# Nanobody mutations at the interface with a DUF1330 domain-containing protein

The target is a DUF1330 domain-containing protein from Pseudomonadota.

Target sequence: MPAYVIGEVKILKPDELGAYGRMVAEAVARYGGRYLARGAEPFVFEGGPAHNVLLIEFPDGETARKWYASPEYQAAKKLREGKTNLRLCVIEP

Starting nanobody, numbered sequentially along the chain: QLQLVESGGGLVQAGGSMRLSCAASRNIIDFALGWHRQAPGKQRELVAKIGSYYIYYADSVKGRFTISRDNTKNTVYLQMNSLKVEDTAVYYCAAFDRDIYFLYWGQGTQVTVSS

All structures here are computed models, and every effect on binding is a prediction drawn from them, not a measurement.

## CDR2 and CDR3 along the target's loops and helix

The G51R mutant is predicted to bind worse than the starting design, which remains the current lead. Gly51, in the nanobody's CDR2, makes only glancing contact with target Glu41. An arginine might seem a natural partner for that carboxylate, but the mutant cannot be placed reliably on the target. One possible reason is that a site occupied by glycine has no room for so long a side chain.

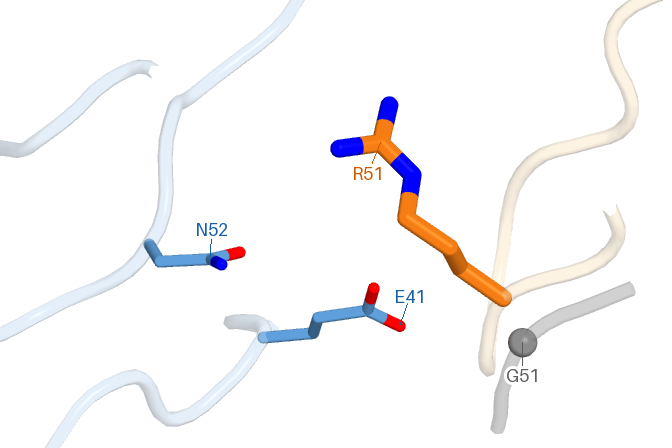
G51R is shown with the old side chain in gray, the new one in orange, and target Glu41 and Asn52 in blue. The close-ups each come from a single predicted structure, whose polar contacts are dashed; a bond that most other predictions lack is treated as absent in the text.

In CDR3, I100L leaves predicted binding about the same and is not kept. Ile100 only grazes Leu17, Gly18 and Gly21 on a target helix, and leucine likewise just reaches the two glycines. Moving the branch point of an aliphatic side chain apparently matters little when neither isomer engages the surface closely.

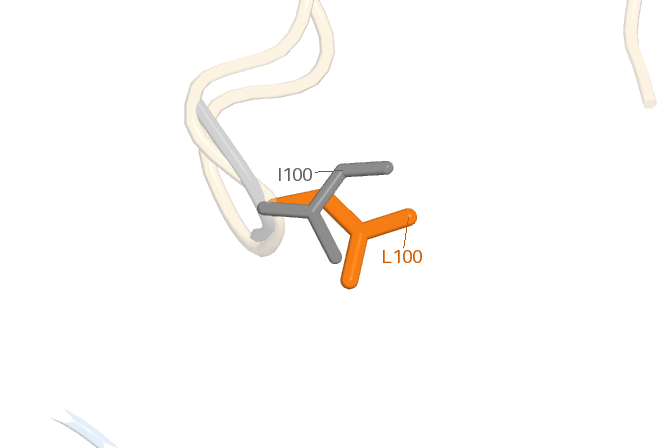
The I100L site is shown, with no target residue near enough to be drawn.

R98H, also in CDR3, underperforms the current lead in silico. Arg98 lies against target Gly39 and forms a salt bridge with target Glu41, whereas the histidine mutant yields no dependable model of the complex. Histidine is shorter and mostly uncharged at neutral pH, so it is probably a poor replacement in that ion pair.

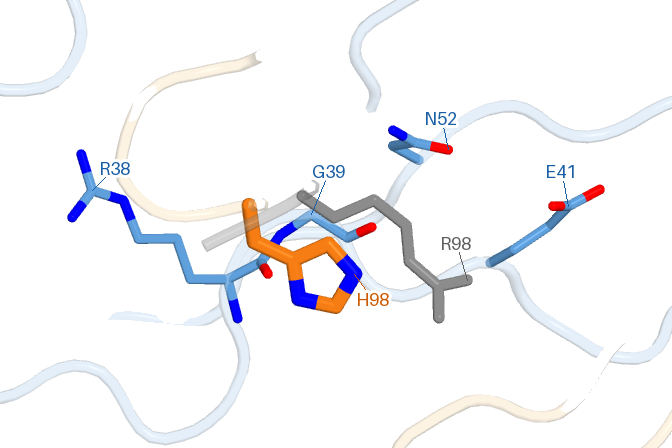
R98H is shown with target Arg38, Gly39, Glu41 and Asn52.

I100W brings a predicted gain and becomes the current lead. Where isoleucine skimmed the helix, Trp100 rests against the target's helical Arg22 and Ala25 and against Arg38 on a strand. Nanobody Ser52 and Arg98 also come into closer contact with target Glu41. The broad indole ring probably spans a gap that neither isoleucine nor leucine can fill, and aromatic faces are generally good partners for arginine side chains.

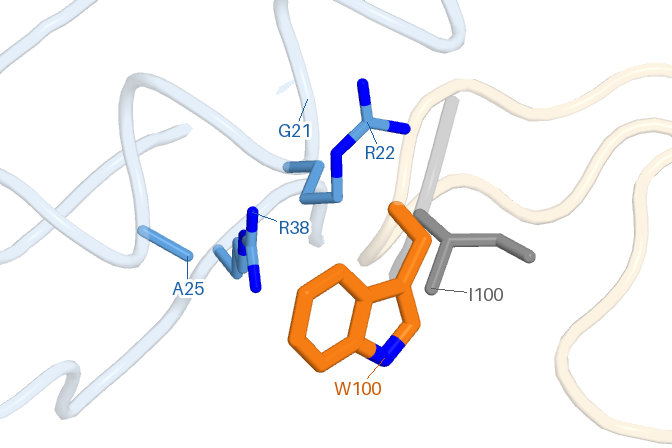
I100W is shown among target Gly21, Arg22, Ala25 and Arg38.

Made on this new lead, F96D is a far poorer predicted binder. Phe96 of CDR3 covers a nonpolar patch formed by target Ile11, on a strand, and Pro14, in the following loop. With aspartate there, no binding arrangement is predicted with confidence. The likely cost is twofold, since hydrophobic contact is removed and a charge is set against residues that cannot compensate for it.

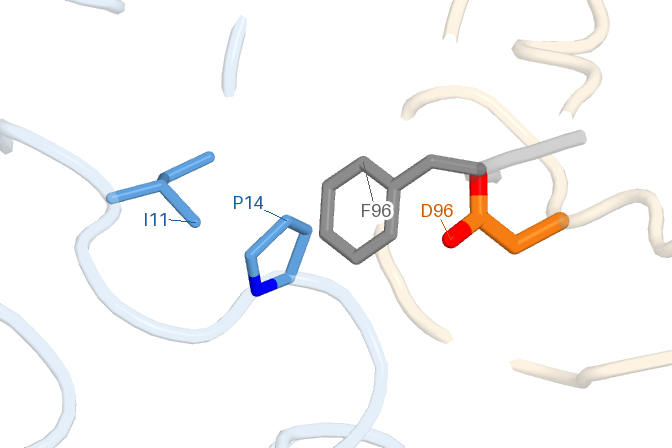
F96D is shown beside target Ile11 and Pro14.

The CDR2 mutation Y53H comes out far behind in the prediction. In the current lead, Tyr53 lies across the target loop made up of Glu41, Pro42 and Phe43. The mutant's position on the target is too uncertain for its contacts to be read, but a smaller, more polar imidazole plausibly covers the proline and phenylalanine less well than tyrosine does.

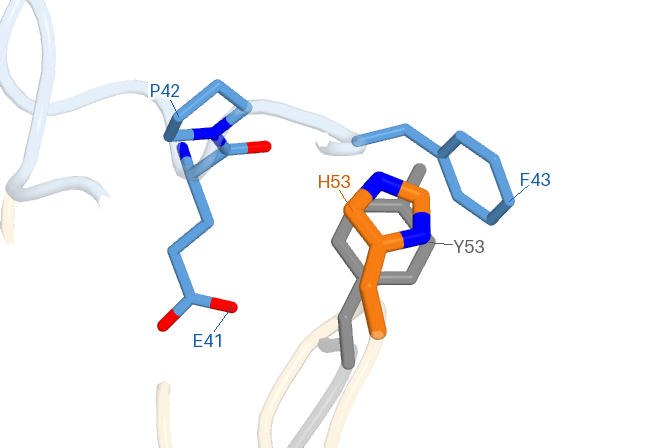
Y53H is shown with target Glu41, Pro42 and Phe43.

A large predicted loss follows from R98S. Arg98 in the current lead fits against target Gly39 and Glu41 while pairing with the charge of the latter. The serine mutant has no reliable placement, which would be consistent with a short, neutral side chain supplying neither the reach nor the charge of arginine.

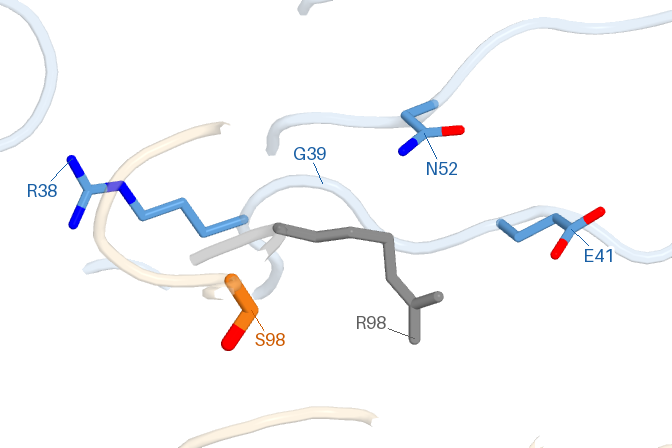
R98S is shown near target Arg38, Gly39, Glu41 and Asn52.

L103T is predicted to bind much worse than the current lead. Leu103, late in CDR3, sits against target Pro14 and Asp15, sharing the proline with nanobody Phe96. No trustworthy complex emerges for the mutant. Threonine is shorter, more polar and branched close to the backbone, so it may be unable to reproduce leucine's fit against this loop.

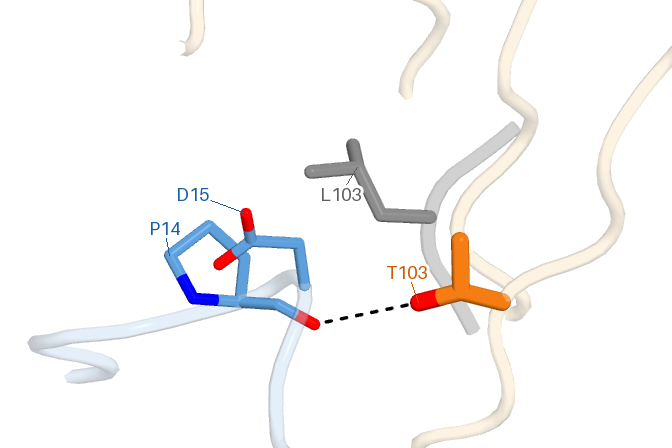
L103T is shown next to target Pro14 and Asp15.

The charge reversal R98E underperforms by a wide margin in silico. It removes the arginine that contacts target Gly39 and pairs with target Glu41, and the resulting binding mode is uncertain. A reasonable inference is that attraction gives way to repulsion, with the new carboxylate facing that of Glu41. The current lead still carries I100W alone.

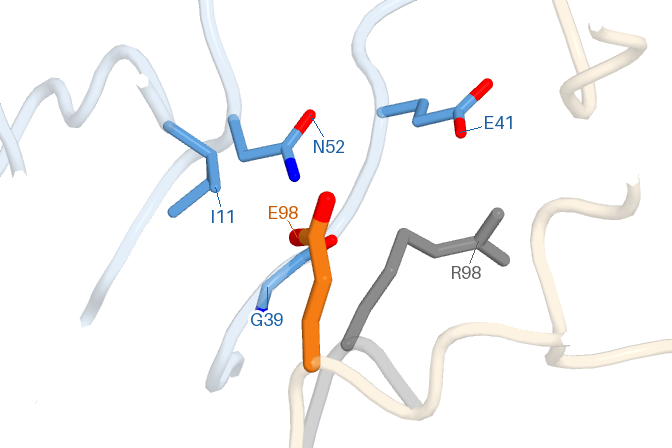
The R98E mutant is laid onto the earlier design's pose, with target Ile11, Gly39, Glu41 and Asn52 drawn.

## CDR3 beside target Arg38 and Arg22

D99A outperforms the current lead in silico and is carried forward, giving D99A+I100W. Like the aspartate it replaces, Ala99 touches target Arg38 and makes a backbone hydrogen bond to it. Elsewhere, nanobody Ser52 and Arg98 lose their close packing with target Glu41, so the contacts do not explain the gain. Asp99 forms no salt bridge in the model despite the neighboring arginine, and removing it may spare the cost of partly burying an unpaired charge.

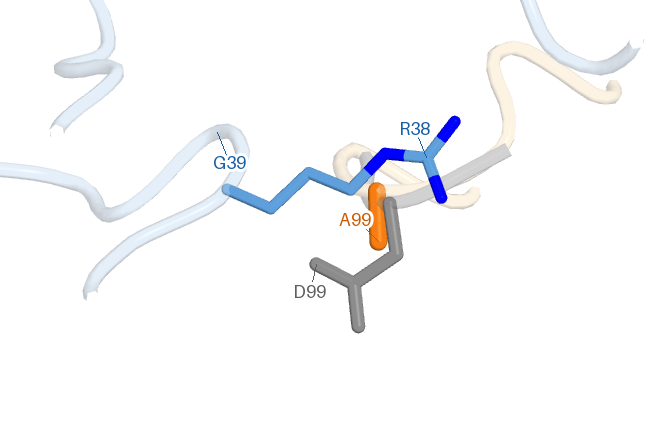
D99A is shown with target Arg38 and Gly39.

With F102D, the nanobody comes out ahead in the prediction, and D99A+I100W+F102D becomes the current lead. Phe102 only brushes target Gly18, whereas Asp102 forms a salt bridge with Arg22 on the same helix. Nanobody Trp100 also gains a backbone hydrogen bond to that arginine. The benefit probably comes from exchanging a little-used hydrophobic ring for a charge with a well-placed partner.

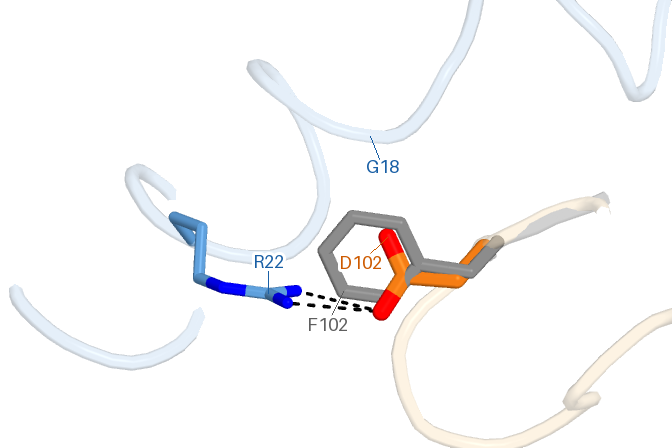
F102D is shown alongside target Gly18 and Arg22.

## CDR3 from the target's Pro14 loop to its Gly39 strand

L103W produces a large predicted loss. Leucine lies against both target Pro14 and Asp15, while tryptophan keeps the proline contact and hydrogen bonds to the aspartate. Nanobody Trp100 gains contact with target Gly21, but the main-chain hydrogen bond between nanobody Tyr101 and target Gly18 disappears. The bulky ring may shift CDR3 along the helix. Together with the threonine result, this suggests a site closely matched to leucine's size and shape.

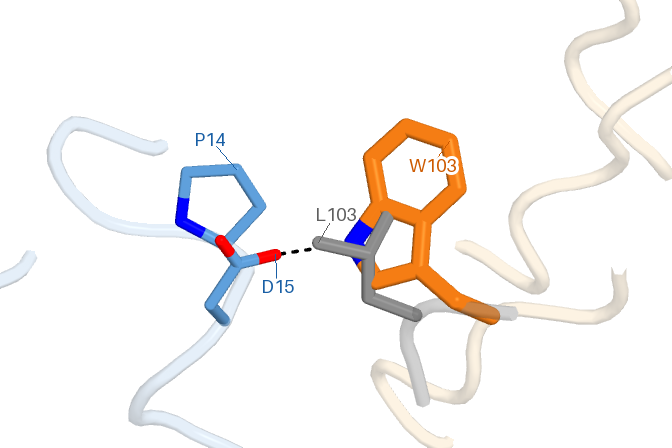
L103W is shown with target Pro14 and Asp15.

A99G is level with the current lead in the prediction, and alanine stays. Gly99 preserves the backbone hydrogen bond to target Arg38 but gives up alanine's packing against that residue. The methyl group thus seems to add little, which supports the view that D99A helps by removing aspartate.

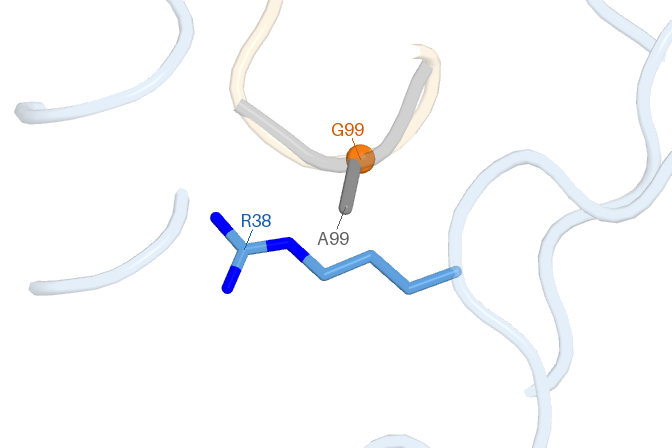
A99G is shown beside target Arg38.

The R98L mutant is a poorer predicted binder. In the current lead, Arg98 rests on target Gly39, hydrogen bonds to its backbone and forms the salt bridge with target Glu41. Leucine retains only the packing on Gly39. Nanobody Tyr54 gains a backbone hydrogen bond to Glu41, but those from Trp100 to target Arg22 and from Tyr101 to target Gly18 are lost. A nonpolar chain appears to substitute for arginine's stem but not for its charged tip.

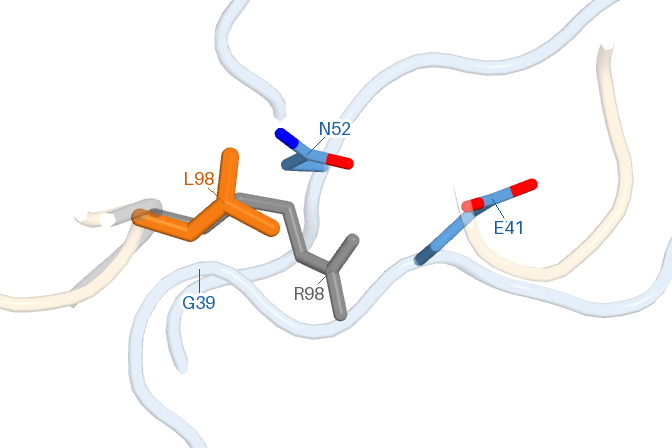
R98L is shown with target Gly39, Glu41 and Asn52.

R98Q also falls behind the current lead in the prediction. Gln98 stays against target Gly39 and finds a hydrogen bond to target Asn52, while nanobody Tyr54 again gains a backbone hydrogen bond to target Glu41. Arginine's salt bridge and its bond to the Gly39 backbone are gone, however. Because the bonds to the helix survive here, the result points more directly to the value of arginine's own interactions.

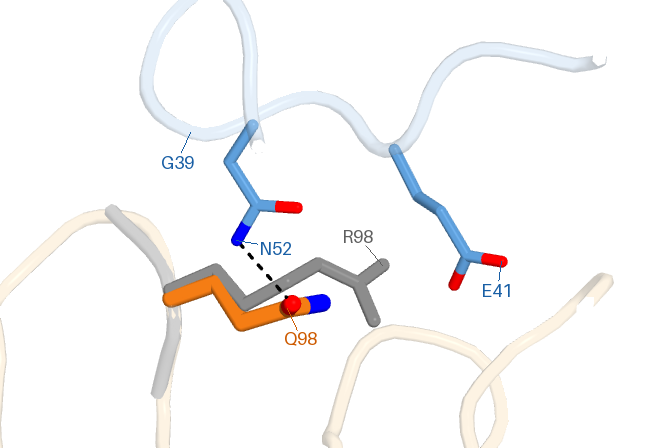
R98Q is shown near target Gly39, Glu41 and Asn52.

## The target's arginines and its Ile11–Pro14 patch

D102E makes no appreciable difference to predicted binding, so aspartate is retained. Glutamate keeps the salt bridge with target Arg22, although the backbone hydrogen bond from nanobody Trp100 to that arginine is lost. Negative charge seems to matter more at this position than exact side-chain length, and the Trp100 bond appears dispensable.

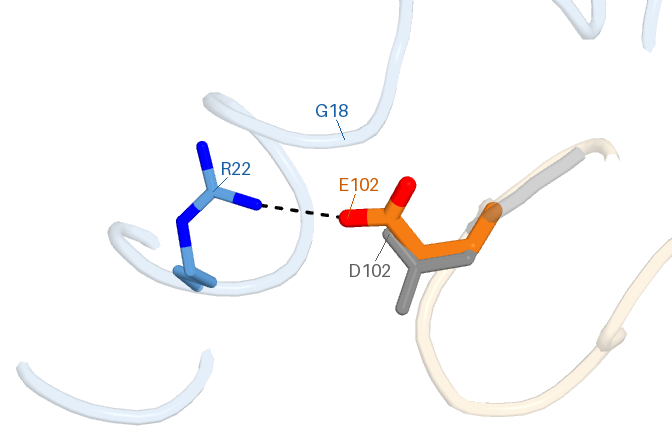
D102E is shown with target Gly18 and Arg22.

F96W is predicted to bind worse than the current lead. Tryptophan covers target Ile11 and Pro14, as phenylalanine does, and adds a hydrogen bond to the Pro14 backbone. Yet nanobody Tyr101 loses its main-chain bond to target Gly18. The larger ring may be accommodated only by displacing the rest of CDR3, at a cost that the added bond does not repay.

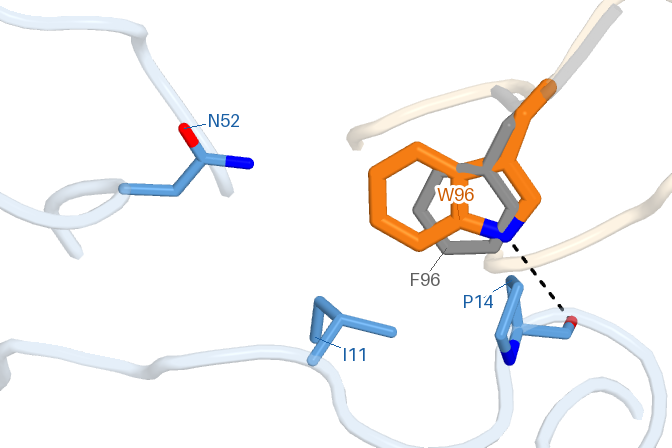
F96W is shown among target Ile11, Pro14 and Asn52.

F96V underperforms heavily in silico. Valine still reaches target Pro14 but loses phenylalanine's contact with Ile11. The backbone hydrogen bonds from nanobody Trp100 to target Arg22 and from Tyr101 to target Gly18 also disappear. Hydrophobicity alone therefore seems insufficient, and a phenyl ring may be just large enough to span the patch without disturbing the loop.

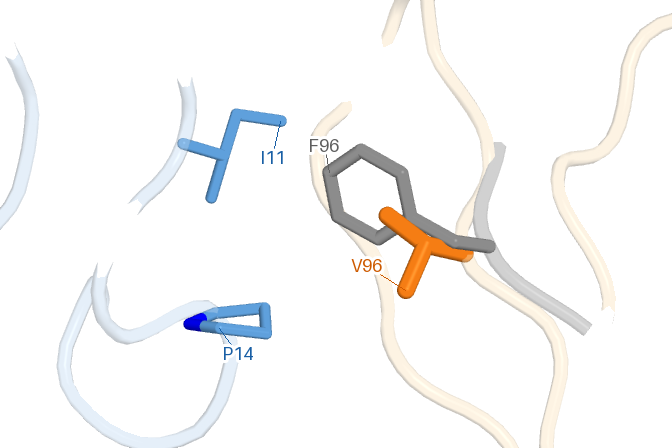
F96V is shown next to target Ile11 and Pro14.

Predicted binding is essentially unchanged by A99Q, which is not adopted. Gln99 makes the same backbone hydrogen bond to target Arg38 as alanine and similarly lies against it. With glycine, alanine and glutamine all faring alike, the position appears to work through its main chain and to accept neutral residues of quite different sizes.

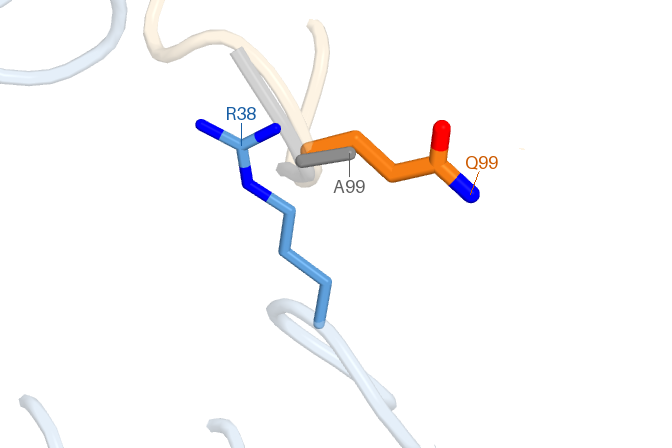
A99Q is shown with target Arg38.

## The complete interface

The best design overall is D99A+I100W+F102D. It is predicted to bind far better than the starting nanobody, and its interface is modeled with moderate confidence.

Final sequence: QLQLVESGGGLVQAGGSMRLSCAASRNIIDFALGWHRQAPGKQRELVAKIGSYYIYYADSVKGRFTISRDNTKNTVYLQMNSLKVEDTAVYYCAAFDRAWYDLYWGQGTQVTVSS

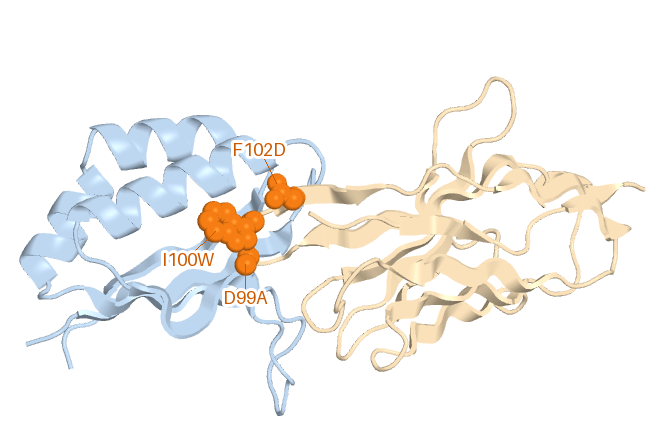
The whole final complex is shown with the target in pale blue, the nanobody in pale orange, and the side chains changed by D99A+I100W+F102D as orange spheres.

Against this target, the predictions favor a CDR3 with closely fitted hydrophobic side chains: phenylalanine at 96 over target Ile11 and Pro14, leucine at 103 against Pro14 and Asp15, and tryptophan at 100 among Arg22, Ala25 and Arg38. Nanobody Tyr101, though never mutated, contacts target Ile11, Leu17, Tyr20 and Gly21, and loss of its main-chain bond to Gly18 repeatedly accompanies poorer predicted binding. In CDR2, tyrosine is favored at 53 over the target's Glu41–Phe43 loop, with Ser52 and Tyr54 also engaging Glu41.

Charge is favored where it forms a salt bridge, with arginine at 98 for target Glu41 and aspartate or glutamate at 102 for target Arg22. Position 99 does better with a neutral residue. The predictions argue against replacing Arg98, putting histidine at 53, or shrinking or enlarging the side chains at 96 and 103. They also disfavor arginine at 51 and aspartate at 99, even though each position lies near an opposite charge on the target.